Editing a minibinder against an Enterobacterales N-acetyltransferase

The binder covered a patch of an N-acetyltransferase from Enterobacterales where a helix runs beside strands and loops, mixing hydrophobic side chains with acidic and basic ones.

Target sequence: MESQMPEPTIRQSGEVAIEQTNELFRQANQPLVACLLSELDLEWCIAAVRNMPKERQLPWNQTGLMLRSANAFNFCFKLLDARHRPAGACICEYCPDDDVLNIEMLQNFQIQPSILDGNMLKFSLYVVVLFLLQTDGSGVRLMFPINQAVAAYYVEEHGFQDITDDASRDILYRSAAELVDWFRRDIALVDGG

The starting design was a helical minibinder of 93 residues: MSEEEADEIIEEVMDFVDEFFEETDDLTEEDFEDLLKILFYYYEEIDEANESDQKEMFDLLEEVHAYYNIAEFNNSINDDDDDDDDFRLKFRN

Predicted structure:
């Protein structure tokens, strides 16, 4: 008799990854909480980004229209600070054709005092690594960083590889195996103090 | 919209929010969601030319959104929040 266990949906895998991330934050005494992004959160993101310098404004209004189509950006989350404000948000599309998670938007809202300055990608990658473990995903693509300084930070500080043919750093990649190795080393440092 | 009209909207909204929180029953995620929808409506009515009023409105949105996030998080952890701790604690002396 063949066991027919339904495979978890992307949303269910995301919920598990969120839960595991929050357990990690609690154990490490990080004053952060991850949650799935709601439609109401999109309205907040549109409002919040208007308070940022224009060169850091990601297109939340356009992203909200695409999210409502139900066929776009199937894994999205927010990072709440110690006061439960959405300090950052991440918009992702898991691509089943190649099992890669595209990070389409990665926003630090710079709500003061900011816990995410210098750490937005790091804490988002905790969620992402745990999601890739749930889905057996092969890697992550950072899509179209907002500027070249941000792209350089991802390459130089987080080991992402520019896979764009013209070396523009429009598409930056890191494999799940590399990310899991990084994750295990990074959480060991937190536990060891 | 004139500055006076924006100031009046803010004052009415602030009074409404004060009354909302004066209710002592358990406020739910849905209650805060409903409040936020009202606040977003008025935030969009305030013209960008009224920077002080727009900032005051956003500060209120940020505060209420934090309550929404607390309620949302609490709902996400309540489904099975009891392991049998008494049983396990007996073996941990």
């Amino acid at each position: 008799m063949e066991s027919q266990m339904p495979e978890p949906t992307i949303r269910q895998s995301g919920e598990v990854a969120i839960e595991q991330t929050n357990e990690l934050f609690r154990q490490a005494n990080q004053p952060l909480v991850a949650c799935l992004l709601s439609e109401l959160d999109l309205e907040w993101c549109i409002a919040a980004v208007r308070n940022m310098p224009k060169e850091r404004q990601l297109p939340w209004n356009q992203t909200g229209l695409m999210l409502r189509s139900a066929n776009a950006f199937n894994f999205c989350f927010k990072l709440l600070d110690a006061r439960h404000r959405p300090a950052g948000a991440c918009i992702c599309e898991y691509c089943p054709d190649d099992d890669v998670l595209n990070i389409e938007m990665l926003q630090n809202f710079q709500i003061q005092p900011s816990i995410l300055d210098g750490n937005m990608l790091k804490f988002s990658l905790y969620v992402v690594v745990l999601f890739l473990l749930q889905t057996d995903g092969s890697g992550v693509r950072l899509m179209f960083p907002i500027n070249q300084a941000v792209a350089a930070y991802y390459v130089e500080e987080h080991g992402f590889q520019d896979i764009t043919d013209d070396a523009s750093r429009d598409i930056l990649y890191r494999s799940a195996a590399e990310l899991v190795d990084w994750f295990r080393r990074d959480i060991a440092l937190v536990d060891g103090g | 919209m004139s500055e006076e009209e924006a100031d009046e909207i803010i004052e009415e909204v602030m009074d409404f929010v004060d009354e909302f929180f004066e209710e002592t029953d358990d406020l739910t995620e849905e209650d805060f969601e409903d409040l936020l929808k009202i606040l977003f409506y008025y935030y969009e009515e305030i013209d960008e030319a009224n920077e002080s009023d727009q900032k005051e409105m956003f500060d209120l949105l940020e505060e209420v959104h934090a309550y929404y996030n607390i309620a949302e998080f609490n709902n996400s952890i309540n489904d099975d929040d009891d392991d049998d701790d008494d049983f396990r604690l007996k073996f941990r002396n």

All structures and outcomes here come from modelling and remain untested by experiment. Each variant was built from the best design so far, called the current lead, and compared with it. Edits always refer to binder positions.

Variant 1 combined L36T in the binder's second helix with N69H, E72F and F73I in its third. Leu36 had rested on target Leu40 and Phe73 on target Val33. Asn69 had hydrogen-bonded to the target's Lys78 and His84 backbone, while Glu72 formed a salt bridge with that lysine. The variant underperformed badly in silico. The binder shifted, its Phe40 left target Leu40 and Trp44, His69 lacked the backbone bond, and Phe72 found no stable partner. Disturbing this polar cluster may have unseated both helices.

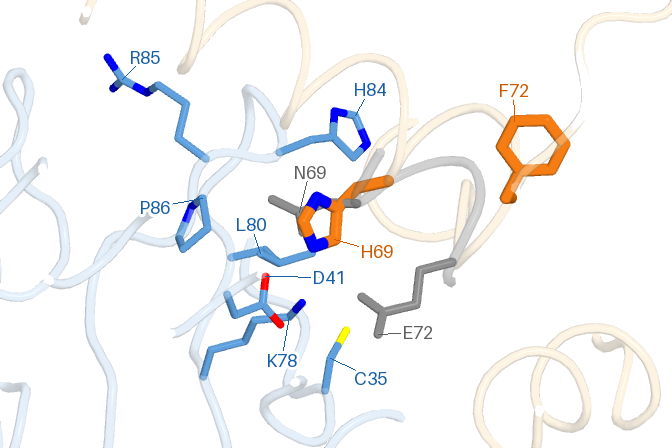
N69H and E72F near target Lys78, Leu80 and His84, with old side chains gray, new ones orange and target residues blue. Dashes in these pictures mark polar contacts in a single prediction; the discussion ignores those that don't recur across predictions.

Variant 2 carried F40L, Y43I, A66Q and I70S. The binder's Phe40 had lain across target Leu40, Glu43 and Trp44, and its Tyr43 against Ala47 and Arg50. Ala66 had grazed the target's His84 loop, and Ile70 had leaned on His84 itself. These edits were predicted to diminish binding sharply. Gln66 and Ser70 touched the loop, but the new leucine kept only target Glu43, and Ile43 scarcely reached Arg50. Reduced coverage of the target helix was a likely cost.

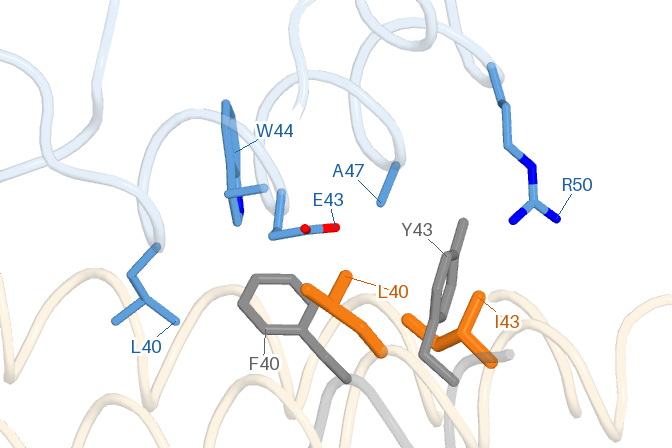
F40L and Y43I beside target Leu40, Glu43, Trp44, Ala47 and Arg50.

Variant 3 introduced D7E, A66S and I70F. Binder Asp7, in the first helix, had no lasting target contact, while Ala66 and Ile70 bordered target His84. The prediction was essentially unchanged, so the starting design stayed. Glu7 remained unengaged, Ser66 only brushed the loop, and Phe70 took over the His84 contact, suggesting room for a ring there.

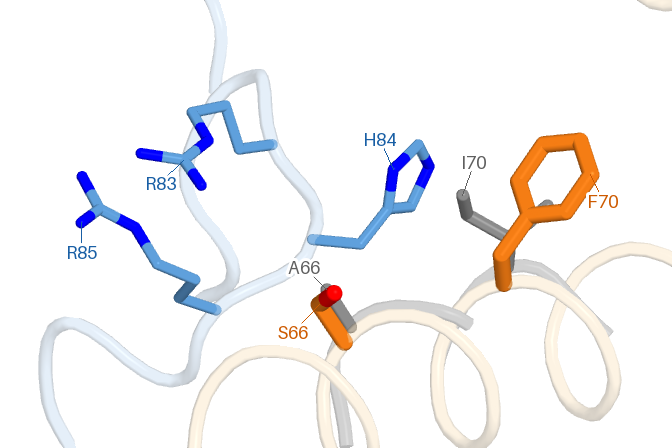
A66S and I70F beside target Arg83, His84 and Arg85.

Variant 4 made the edits E48Y, F58L, E62D and N69S. Binder Glu48, in a loop, had just reached target Arg50. In the third helix, Phe58 had covered target Trp44, Ala47 and Ala48, Glu62 had paired with Arg85, and Asn69 had linked Lys78 to His84. This set came out far behind in the prediction. Tyr48 found no partner, and Asp62 bonded to target Trp44. Leu58 sat on target Ala48 and Asn51, away from the tryptophan, while Ser69 kept Lys78 but lost His84. Those two losses plausibly contributed.

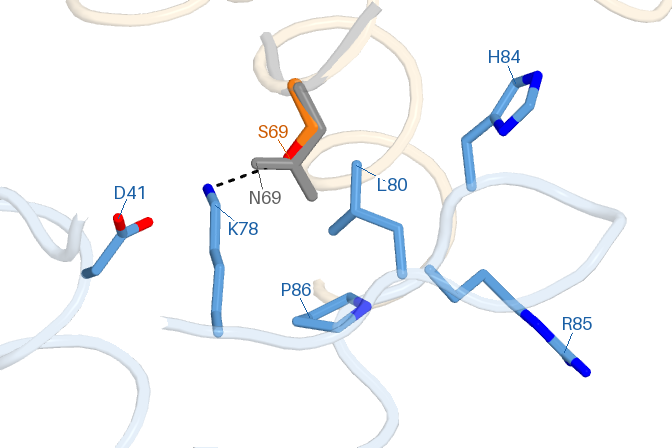
N69S among target Lys78, Leu80 and His84.

Variant 5 paired E62Y with N69M, replacing the binder's salt bridge to target Arg85 and its hydrogen bonds to Lys78 and the His84 backbone. A steep drop in binding was predicted. The model could not place the binder reliably, so new contacts could not be read. Methionine cannot reproduce an amide's hydrogen bonding, and tyrosine is bulky and uncharged, so either could have mattered.

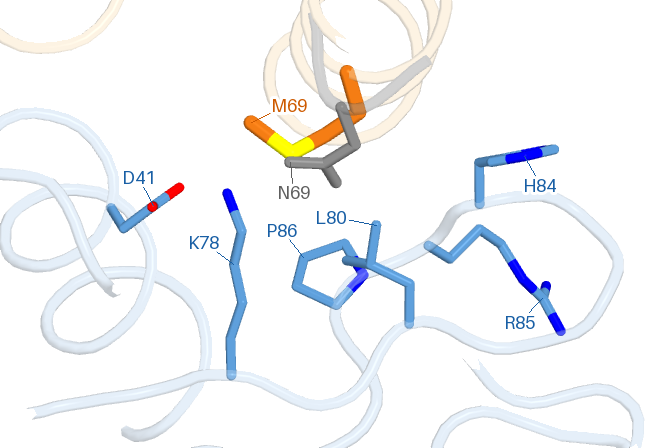
N69M with target Lys78, Leu80 and His84.

Variant 6 brought in E72Q and S76M, both in the third helix. Binder Glu72 had paired with target Lys78 while lying close to the negative Asp41, and Ser76 had no regular partner. The pair outperformed the starting design in silico and became the current lead. Gln72 hydrogen-bonded to Lys78, while Met76 made no consistent contact. A neutral amide probably satisfied the lysine without repelling the aspartate, though the edits were not separated. The gain came despite binder His65 losing its hydrogen bond to target Trp44.

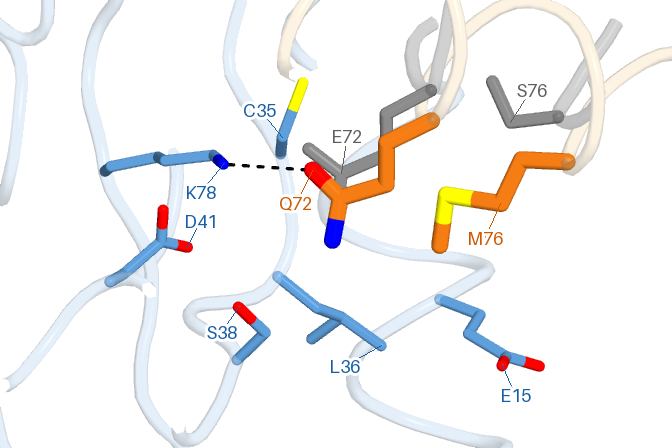
E72Q and S76M near target Cys35, Asp41 and Lys78.

Variant 7 tested F21V and A66S. Binder Phe21, in the first helix, had been off the interface, and Ala66 now rested on target His84. Predicted binding held level, and the current lead was kept. Val21 stayed clear of the target and Ser66 preserved the histidine contact, again suggesting that either small residue fitted.

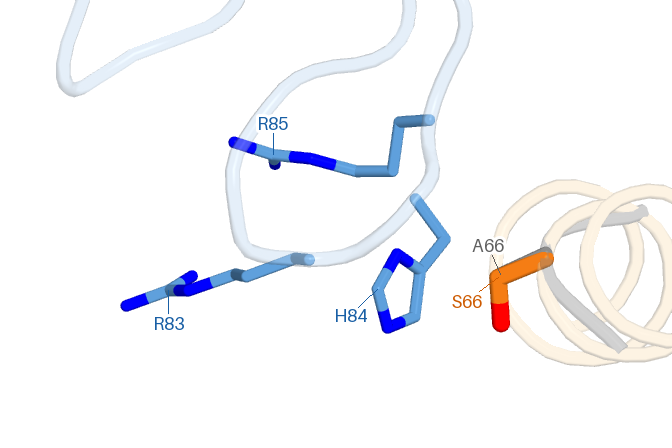
A66S next to target Arg83, His84 and Arg85.

Variant 8 combined E33R, E44M and H65R. In the second helix, binder Glu33 had touched target Leu40, and Glu44 had sat near the like-charged Glu43. Binder His65 had bonded to target Asp41 while nestling against Trp44 and Pro86. The result fell far behind in the prediction, with no dependable binding arrangement. A long arginine may have fitted poorly in the histidine's niche, but the other edits could not be excluded.

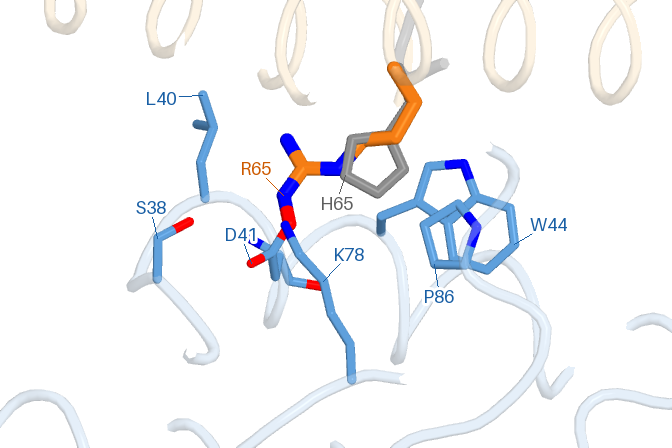
H65R amid target Asp41, Trp44 and Pro86.

Variant 9 consisted of F58Y, Q72N and F87M. Binder Phe58 had covered target Trp44, Ala47 and Ala48, Gln72 had bonded to Lys78, and Phe87 in the fourth helix had touched Arg26. In silico, it underperformed the current lead by a wide margin. Tyr58 lay on target Ala48 and Asn51, Asn72 merely grazed Cys35, and Met87 lost contact. The added hydroxyl may have displaced the ring from its hydrophobic seat, and asparagine was probably too short for the lysine.

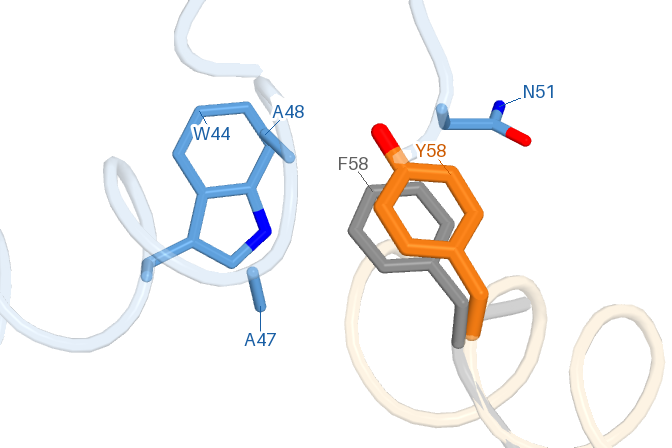
F58Y by target Trp44, Ala47, Ala48 and Asn51.

Variant 10 altered the second helix with K37R, Y43L and E44W. Binder Lys37 had skimmed target Leu40, Tyr43 had rested on Ala47, and Glu44 had faced the negative Glu43. The trio was predicted to boost binding and became the current lead. Arg37 and Leu43 touched the target only lightly, but the new tryptophan hydrogen-bonded to target Glu43 and spread over Ile46, Ala47 and Arg50. Binder His65 also regained its bond to the target's own Trp44. Exchanging charge repulsion for a broad ring with a hydrogen-bond donor seemed the likeliest benefit.

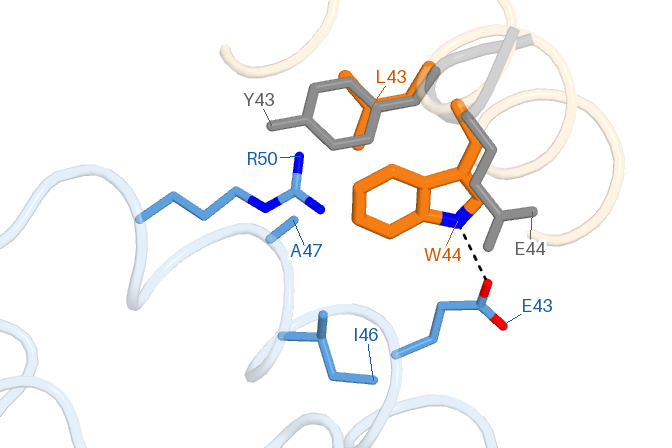
E44W and Y43L along target Glu43, Ile46, Ala47 and Arg50.

Variant 11 applied W44D, A66S, N69S and I70Y. The binder's Trp44 had covered the target helix from Glu43 to Arg50, while Ala66, Asn69 and Ile70 all met target His84. It came out behind in the prediction. Ser66 touched target Arg85 and Tyr70 stayed on His84, but Asp44 had no lasting contact and Ser69 again lacked the backbone bond. Since other variants tolerated Ser66 and a ring at 70, positions 44 and 69 were the stronger suspects.

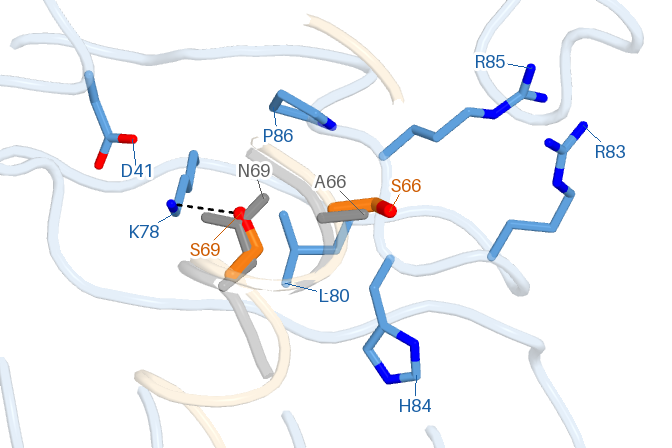
N69S and A66S near target Lys78, Leu80, His84 and Arg85.

Variant 12 joined L36V, E62L, A66G and Q72E. Binder Leu36 had contacted target Leu40, Glu62 had lain against Arg85, and Ala66 against His84. Gln72 had bonded to the target's Lys78 and Leu36 backbone. The edits were predicted to diminish binding greatly, and no trustworthy complex emerged. Glycine tends to destabilize helices, and glutamate would restore a negative charge near target Asp41, but the cause remained unresolved.

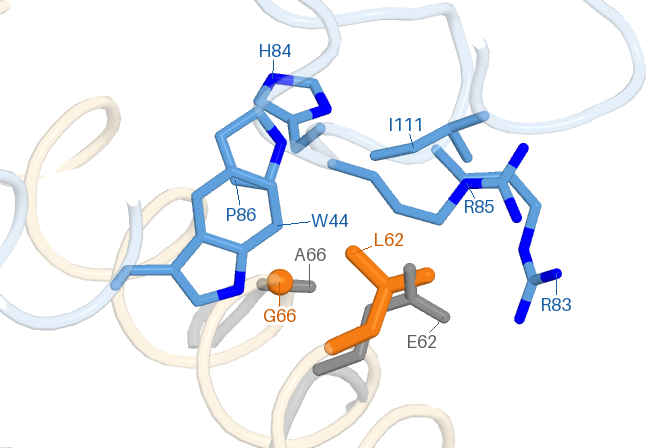
E62L and A66G near target Trp44, His84 and Arg85.

Variant 13 carried E62D, I70Y, F73V and R88H. Binder Glu62 had leaned on target Arg85, Ile70 on His84, and Phe73 on Val33 and Cys35, while Arg88 in the fourth helix was unengaged. This combination outperformed the current lead in silico and replaced it. Asp62 hydrogen-bonded to target Trp44 as binder His65 gave up that bond. Tyr70 kept target His84, Val73 kept Val33, and His88 stayed free. Binder Met76 now reached target Cys35, and Arg37 settled on Leu40, perhaps because the smaller valine allowed closer seating. Asp62 and Tyr70 had each appeared in a poorer variant, so their value may have depended on context.

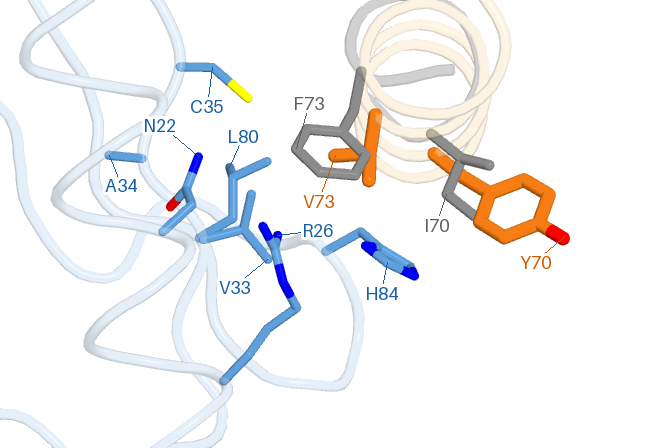
F73V and I70Y near target Val33, Cys35 and His84.

Variant 14 changed the fourth helix through D84M and F87Y, where neither binder residue had a persistent target contact in the current lead. It came out about even in the prediction and was not adopted. Both replacements also stayed off the target, which probably explained the indifference.

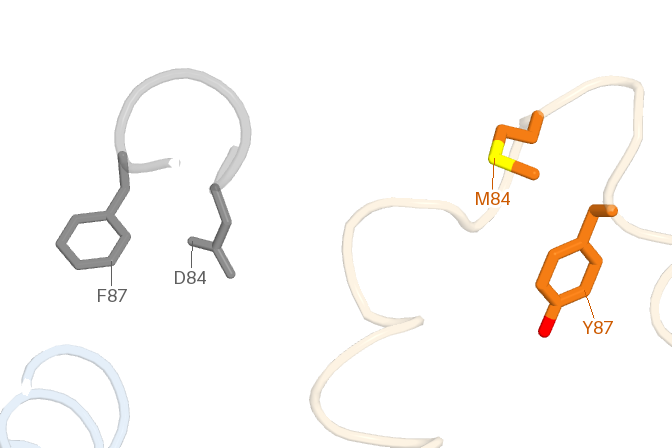
F87Y and D84M, with the old binder laid onto the new pose and no target residue close enough to draw.

Variant 15 grouped T24N, in a binder loop, with D85Y and F87Y in the fourth helix. None of the original residues had engaged the target consistently. No appreciable change in binding was predicted, and the current lead stood. The new side chains likewise found no partners, so they apparently had little to contribute.

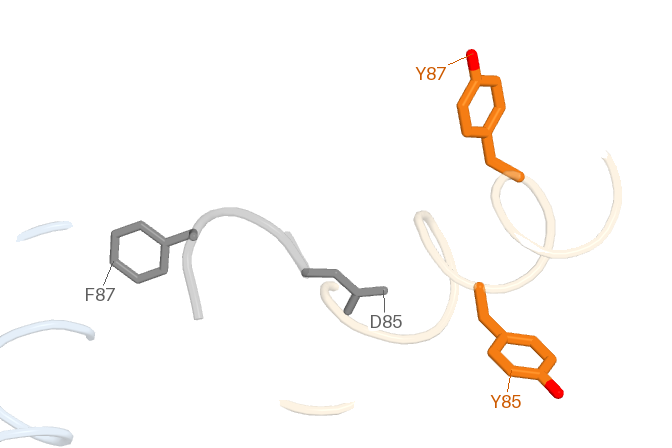
F87Y and D85Y, with the old binder overlaid on the new pose and no target residue near enough to show.

The best design was variant 13, which came out far ahead of the start in the prediction, with a confidently modelled interface. It carried K37R, Y43L, E44W, E62D, I70Y, E72Q, F73V, S76M and R88H.

Final sequence: MSEEEADEIIEEVMDFVDEFFEETDDLTEEDFEDLLRILFYYLWEIDEANESDQKEMFDLLDEVHAYYNYAQVNNMINDDDDDDDDFHLKFRN

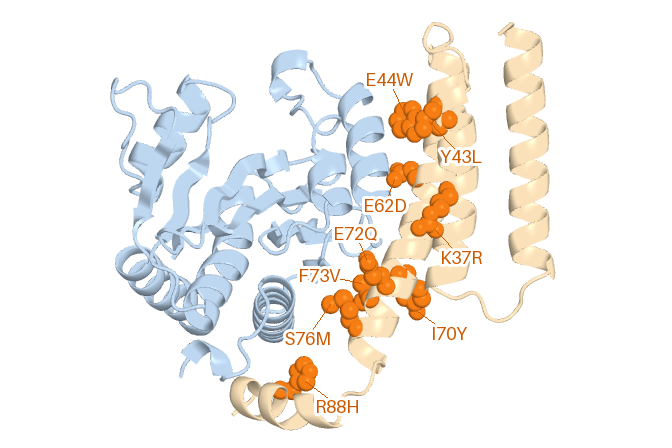
The final complex, with the target pale blue, the binder pale orange and side chains that differ from the start as orange spheres.

The predictions favored broad hydrophobic coverage of the target helix. Phenylalanines at binder positions 40 and 58 covered target Trp44 and its neighbors, Leu36 rested on target Leu40, and a tryptophan at binder position 44 combined packing with a bond to Glu43. Beside that patch they favored precisely sized polar groups on the binder: His65 for target Asp41, Tyr68 for Ser38, Asn69 for Lys78 and the His84 backbone, Gln72 for Lys78, and, in the final setting, Asp62 for Trp44. At the edge, they accepted alanine or serine at binder position 66, a ring at 70, and valine and methionine at 73 and 76 against target Val33 and Cys35.

Because edits came in groups, these preferences remained inferences. The predictions argued against acidic side chains at binder positions 44 and 72, which faced target acids, and against replacing Phe40, Phe58, His65 or Asn69. Editing only positions that never reached the target brought no predicted gain.